Q: The target is an AraC effector-binding domain-containing protein: MSAEQITEKPLPYVRLAALTQSVASQPEVAGVVGPLFDQVADAIVASGGEPGLPIAEYDMNKHGVRITVGFTYDGPAIDGLVIVELPAVDDAFTATHLGTMATIDDSWHALNQAIAAQGATAQGACREVYLQSESEDQADWITELQQPVARS

The starting binder is: SEEEEDEDIRNMILMMFAHLEFFKGYNKKDKEPMKRRIEELKKEYKDPEYQEDLQRLYDLVSQ

Predicted structure:
Amino acid sequence: MSAEQITEKPLPYVRLAALTQSVASQPEVAGVVGPLFDQVADAIVASGGEPGLPIAEYDMNKHGVRITVGFTYDGPAIDGLVIVELPAVDDAFTATHLGTMATIDDSWHALNQAIAAQGATAQGACREVYLQSESEDQADWITELQQPVARS
Amino acid sequence: SEEEEDEDIRNMILMMFAHLEFFKGYNKKDKEPMKRRIEELKKEYKDPEYQEDLQRLYDLVSQ
Repeated sequence: MSAEQITEKPLPYVRLAALTQSVASQPEVAGVVGPLFDQVADAIVASGGEPGLPIAEYDMNKHGVRITVGFTYDGPAIDGLVIVELPAVDDAFTATHLGTMATIDDSWHALNQAIAAQGATAQGACREVYLQSESEDQADWITELQQPVARS
Repeated sequence: SEEEEDEDIRNMILMMFAHLEFFKGYNKKDKEPMKRRIEELKKEYKDPEYQEDLQRLYDLVSQ
């Protein structure tokens, strides 16, 4: 019933080389994230840099979805990309999703149920950190889901 | 709360759309598990806006 290893912890500051794109509705998110990761990775490599861990941040609001896609990166600014600083977060819930993203909705549901069960409230944009994402069939993928929260 | 439930459902649907391109590899061989998952969500979450998005996701997976 729970996603793997649901944990409440702070999140560290993260510096990304990234691109941000907004879409007006959730269905428009389809086909956006993958090409953005490719574009950012290619730009980092072309600049002589090395892309770090891939991270996606999703900010849902009444006007649509703002998507930030990038890689951890500690080098100089890169033409065509934005340096995005994700602030440290004092309180978040995280879950580990193993394997294919085809079941990612189950893991997010379990995480959000755990947040509610602990009396916390989801607050702000959520993130996916792709700790391991080597195989095309995603059998070996390890993804950390992160949701900042507030406590009343 | 009702708002927390809505946010949870919208987040689930968002992430299914966000990862649809990765589903291409997964769905090439057997689309039935994902279609069944979407049908389960449609049975559970009746609001017309969810139904519309879930049907669109179903159609895209079925391609």

All structures and outcomes here are computed rather than measured, so real binding may differ.

The first mutant combines F23Y and R37Y. Binder Phe23 rests on target Met101, while Arg37, in helix 2, forms salt bridges with target Asp105 and Asp106. What happens?

A: The pair is predicted to be strongly damaging. No reliable pose emerges, so contacts cannot explain it, though losing the charge pairing is a plausible cause. The starting design remains the reference.

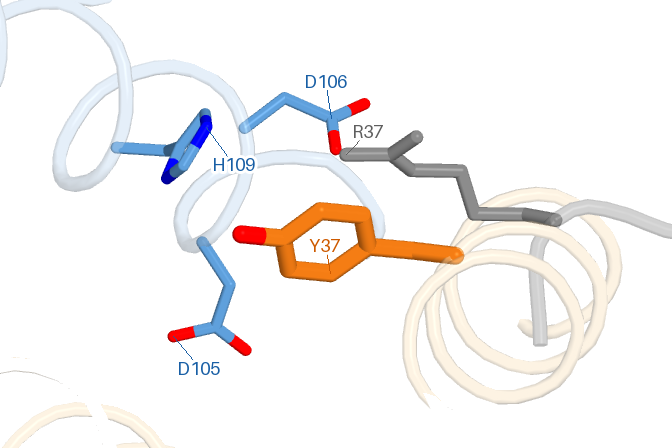
R37Y is shown with target Asp105, Asp106 and His109, the old side chain in gray, the new in orange and target residues in blue. In every panel, a dashed line is a polar contact in that particular model; the description keeps to bonds found in a majority of the models.

Q: What about N11F with E21P? Binder Asn11, in helix 1, lies against target Trp108, and loop residue Glu21 grazes target Gly34.

A: This is also predicted to be very damaging. Phe11 reaches target Met60, Trp108 and Cys126, and Pro21 brushes target Gly31, but binder Asp8 stops packing against target His109. The ring may displace its helix, or proline may strain the loop.

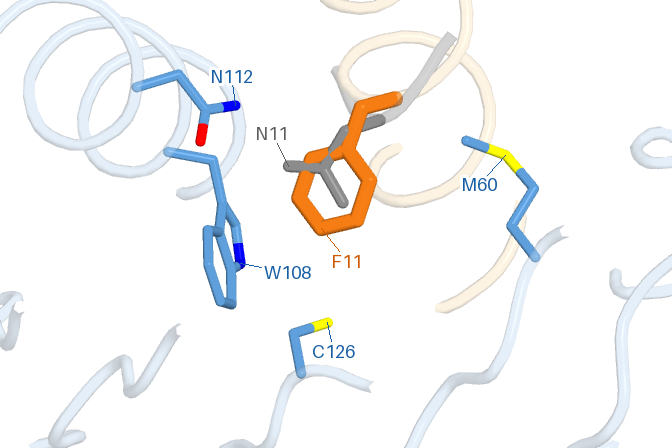
N11F appears beside target Met60, Trp108, Asn112 and Cys126.

Q: And Y26F with L41N? The binder's loop residue Tyr26 has no lasting contact, and Leu41, in helix 2, just reaches target Asp105.

A: Together they are predicted to be advantageous, and this mutant becomes the reference. Asn41 hydrogen-bonds to target Asp105, while Phe26 stays unengaged. An amide probably suits that carboxylate better than leucine does, although neither edit is isolated.

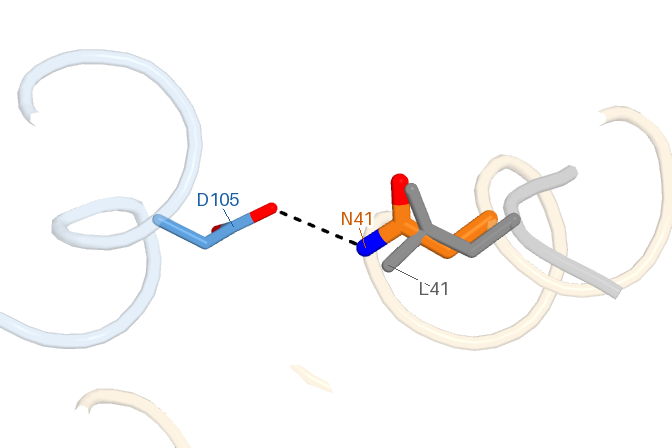
L41N is drawn with target Asp105.

Q: How do N11K and L14F fare? Binder Asn11 touches target Trp108 and hydrogen-bonds to Asn112. In the same helix, Leu14 nestles among target Gln26, Val29, Tyr58, Met60 and Val65.

A: They are predicted to be severely damaging. Lys11 finds no stable partner, and Phe14 leaves that pocket for target Asp105. The ring may be too bulky, though lysine could share the blame.

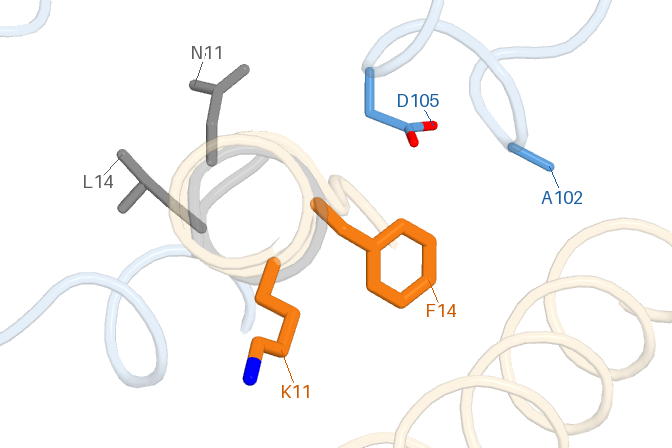
L14F and N11K appear with target Ala102 and Asp105, the old binder overlaid on the new pose.

Q: What of F22A and M34S? The binder's loop residue Phe22 contacts target Val33, Gly34, Phe37, Tyr130 and Trp141, and Met34, in helix 2, meets target Ala102.

A: A strongly damaging effect is predicted. Ala22 keeps only target Val33, and Ser34 hardly reaches target Ala102. Shrinking both side chains probably leaves nonpolar surface uncovered.

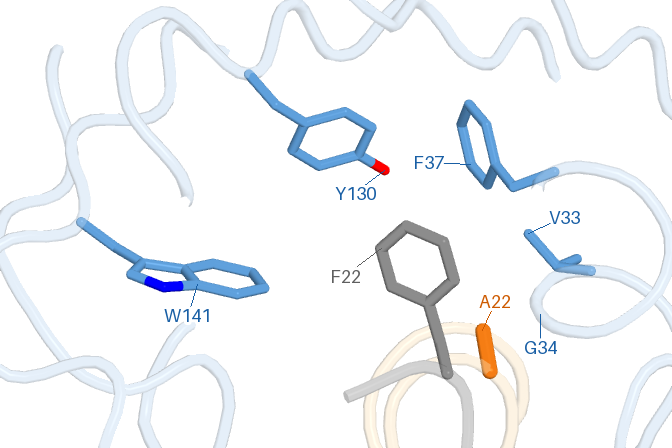
F22A is shown among target Val33, Gly34, Phe37, Tyr130 and Trp141.

Q: Suppose D8Y accompanies N11F? In helix 1, binder Asp8 hydrogen-bonds to target His109 and Asn112, while Asn11 engages target Trp108 and Asn112.

A: That is predicted to be highly damaging. Tyr8 keeps the bond to target His109, and Phe11 again meets target Met60, Trp108 and Cys126, but neither bonds to Asn112. Both Phe11 mutants fare poorly, suggesting that its extra packing comes at a cost.

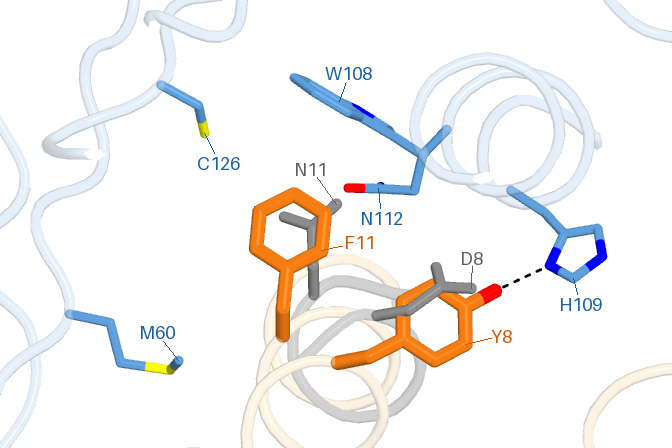
N11F and D8Y appear with target Met60, Trp108, His109, Asn112 and Cys126.

Q: What follows from E4R and E21N? Binder Glu4, in helix 1, skims target Thr121, and Glu21 rests on target Gly31.

A: These edits are predicted to be tolerated, with essentially no change, so the reference stays. Arg4 still skims target Thr121, and Asn21 loses steady contact. Gains and losses elsewhere may cancel.

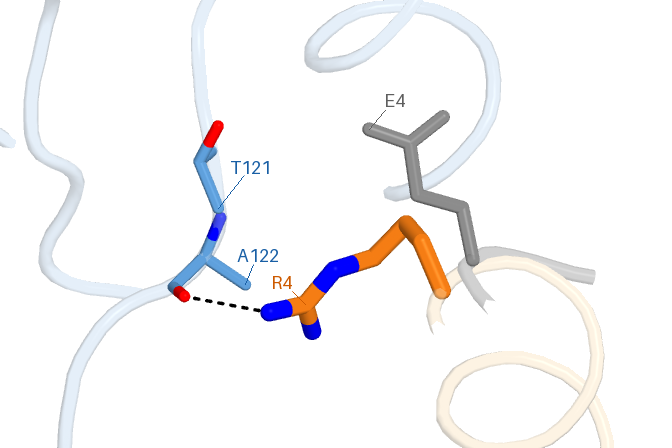
E4R is drawn with target Thr121 and Ala122.

Q: And D30E with P33M, both in helix 2? Binder Asp30 has no regular partner, and Pro33 only brushes target Ala102.

A: The combination is predicted to be advantageous and becomes the reference. Glu30 touches target Thr100 and hydrogen-bonds to the backbone of target Gln138, despite the like charge of neighboring Asp137. Met33 also meets target Thr100, and binder Phe26 now contacts target Met101 and Ala102. Longer side chains probably bridge the gap to these loops.

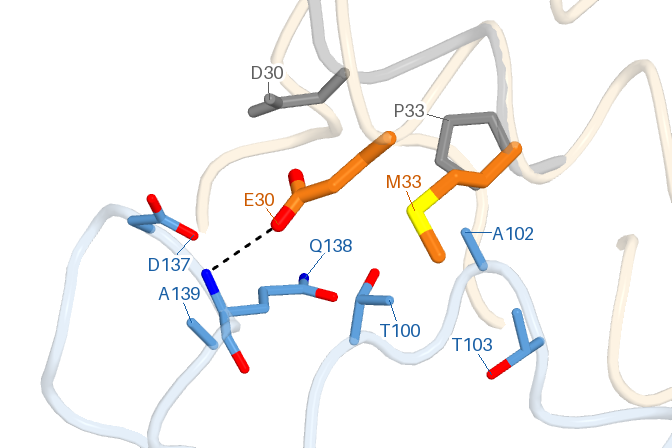
D30E and P33M appear with target Thr100, Ala102, Asp137 and Gln138.

Q: How about F17M with M33I? Binder Phe17, in helix 1, covers target Gln26 and Pro27, and Met33 touches target Thr100.

A: This mutant is predicted to be damaging. Met17 meets target Pro27 and Ala30, Ile33 moves to target Ala102, and binder Arg10 loses its hydrogen bonds to target Gln26. A looser fit around Gln26 may be responsible.

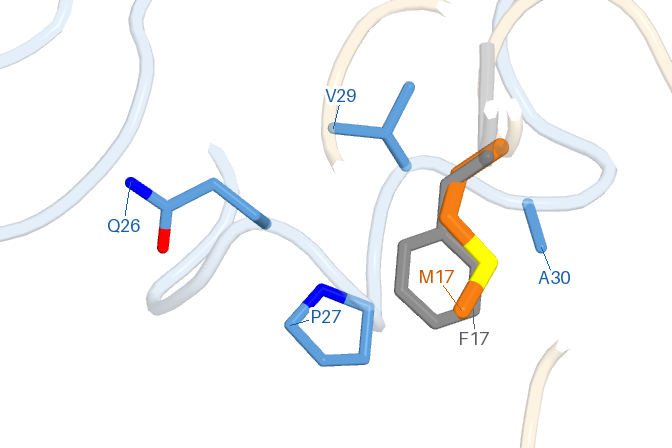
F17M is shown beside target Gln26, Pro27, Val29 and Ala30.

Q: What do R37K and D53N do? Binder Arg37 touches target Thr103 and pairs with Asp105 and Asp106. Binder Asp53, in helix 3, lies against target Pro27.

A: They are predicted to be strongly damaging. Lys37 retains the salt bridge to target Asp106 but not Asp105, and Asn53 only grazes target Gln26 and Pro27. Arginine's broad guanidinium group may span both carboxylates better than lysine's amine.

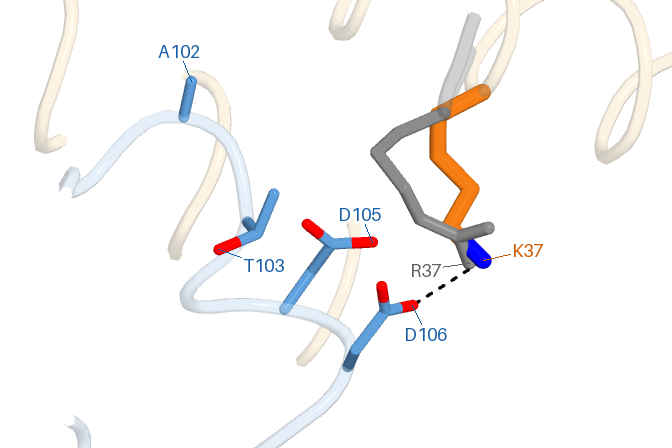
R37K appears with target Ala102, Thr103, Asp105 and Asp106.

Q: And L14M with F17I? Binder Leu14 occupies the pocket around target Val29, Tyr58 and Met60, and Phe17 covers target Gln26 and Pro27.

A: The predicted effect is very damaging. The pose shifts, leaving Met14 against target Val23 and Val65, with Ile17 scarcely reaching target Val23. Shape seems to matter here beyond hydrophobicity.

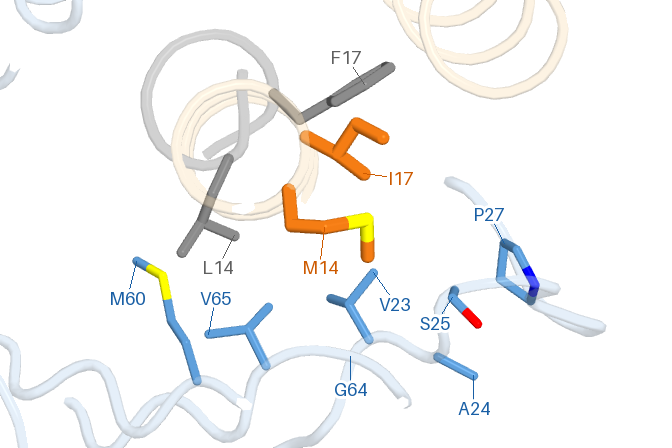
L14M and F17I are drawn with target Val23, Pro27, Met60 and Val65.

Q: What about R10A with L14A? In helix 1, binder Arg10 hydrogen-bonds to target Gln26, which also lines the pocket holding Leu14.

A: The pair is predicted to be damaging. Ala10 loses those bonds, and Ala14 keeps only target Gln26 and Met60, probably underfilling the pocket.

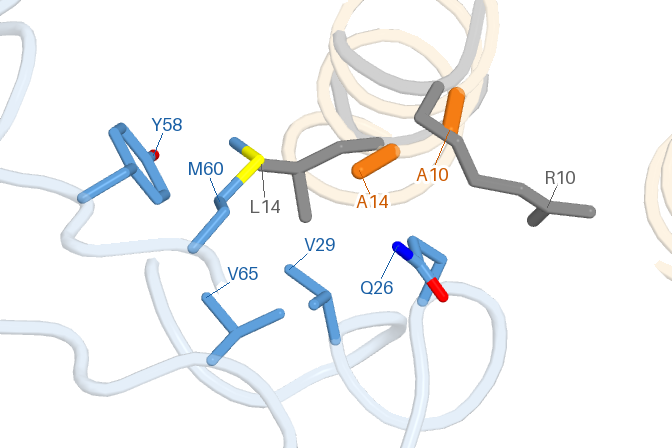
L14A and R10A appear among target Gln26, Val29, Tyr58, Met60 and Val65.

Q: How do the loop edits F22H and G25R fare? Binder Phe22 contacts target Val33, Phe37, Tyr130 and Trp141, while Gly25 grazes target Gln138.

A: They are predicted to be advantageous and join the reference. His22 stays against target Val33, Phe37 and Tyr130, adding a hydrogen bond to Tyr130, while Arg25 has no lasting partner. Binder Glu21 gains a backbone hydrogen bond with target Gly34, and binder Phe23 reaches target Pro54 and Tyr130. A smaller, polar ring may seat the loop better, though replacing glycine could also shape it.

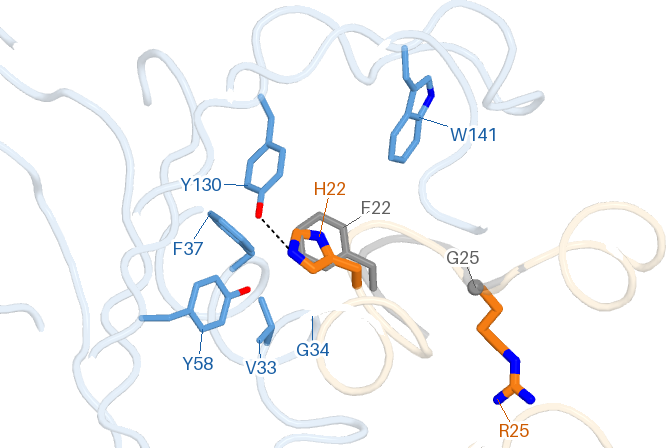
F22H and G25R are shown with target Val33, Gly34, Phe37, Tyr130 and Trp141.

Q: What of M12N with E30H? Binder Met12, in helix 1, lies against target Asp105 and His109, and Glu30 bonds to the backbone of target Gln138.

A: This is predicted to be severely damaging. Asn12 bonds to the target backbone at His109, and His30 does so at Asp137, but they let go of target Asp105 and Gln138 respectively. Binder Asn11 also leaves target Trp108, so the new bonds apparently cannot replace the lost packing.

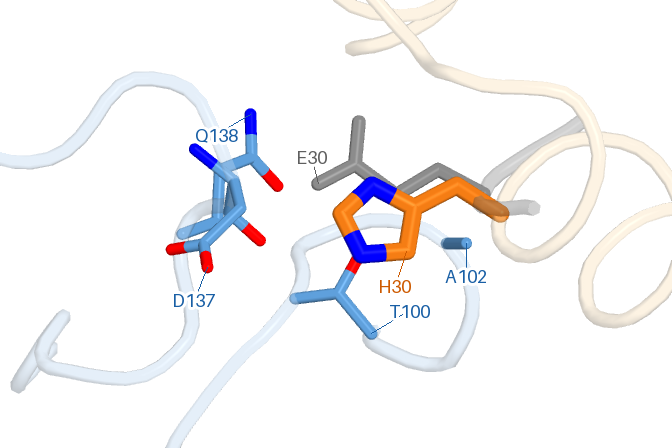
E30H appears beside target Thr100, Ala102, Asp137 and Gln138.

Q: And M16Q with R37D? Binder Met16, in helix 1, touches target Asp105, and Arg37 pairs with target Asp105 and Asp106.

A: A highly damaging result is predicted. Gln16 hydrogen-bonds to target Asp105, but Asp37 puts negative charge beside both target aspartates, probably turning attraction into repulsion.

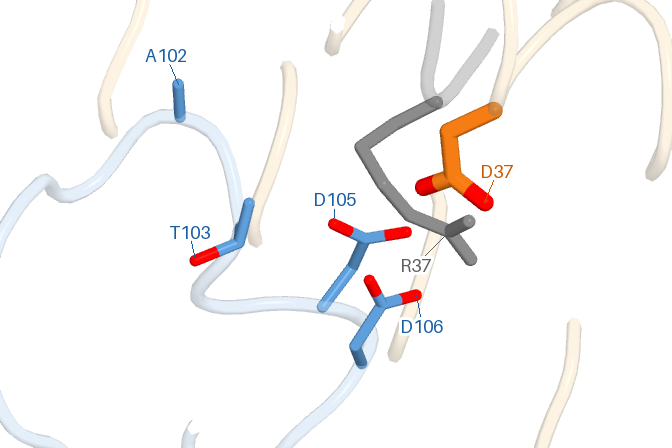
R37D is drawn with target Ala102, Thr103, Asp105 and Asp106.

Q: What happens with M16A and E21D? Binder Met16 rests on target Asp105, and Glu21 shares a backbone hydrogen bond with target Gly34.

A: These edits are predicted to be strongly damaging. Ala16 hardly reaches target Asp105, Asp21 disengages, and binder His22 loses its bond to target Tyr130. The shorter side chains may unsettle both helix and loop.

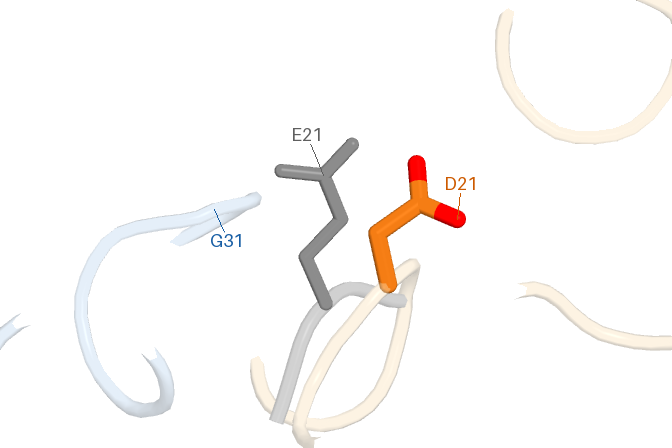
E21D is shown with target Gly31.

Q: Which design is best overall?

A: The reference carrying F22H, G25R, Y26F, D30E, P33M and L41N is predicted to be far better than the start, with a confidently modelled interface. Its sequence is: SEEEEDEDIRNMILMMFAHLEHFKRFNKKEKEMMKRRIEENKKEYKDPEYQEDLQRLYDLVSQ

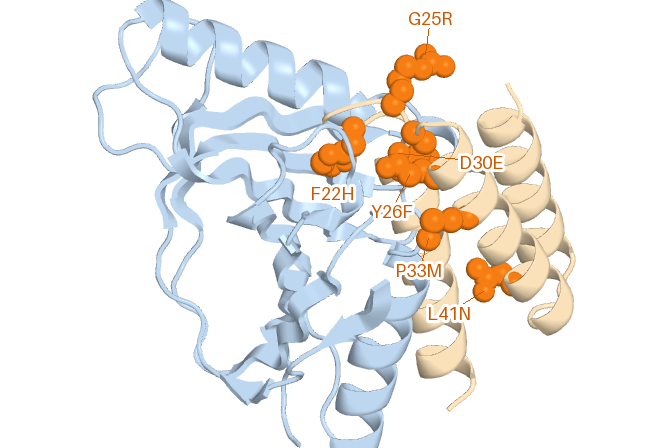
The final complex shows the target in pale blue and the binder in pale orange, with side chains that differ from the start as orange spheres.

Q: What does this target want from a binder?

A: Because edits come in pairs, individual preferences are inferences. In binder helix 1, the predictions favor closely fitting nonpolar residues: Leu14 in the pocket by target Tyr58, Phe17 over target Pro27, and Met12 and Met16 against target Asp105. Polar binder residues Asp8, Arg10 and Asn11 supply hydrogen bonds alongside them.

In the binder's loop, they favor a hydrogen-bonding ring at position 22, facing target Tyr130. In helix 2, they favor long side chains at 30 and 33, with Arg37 facing target Asp105 and Asp106 and the amide of Asn41 nearby.

They disfavor bulky residues at binder position 11, reshaping 14 or 17, cutting 16 or 22 down to alanine, and replacing Arg37, even with lysine.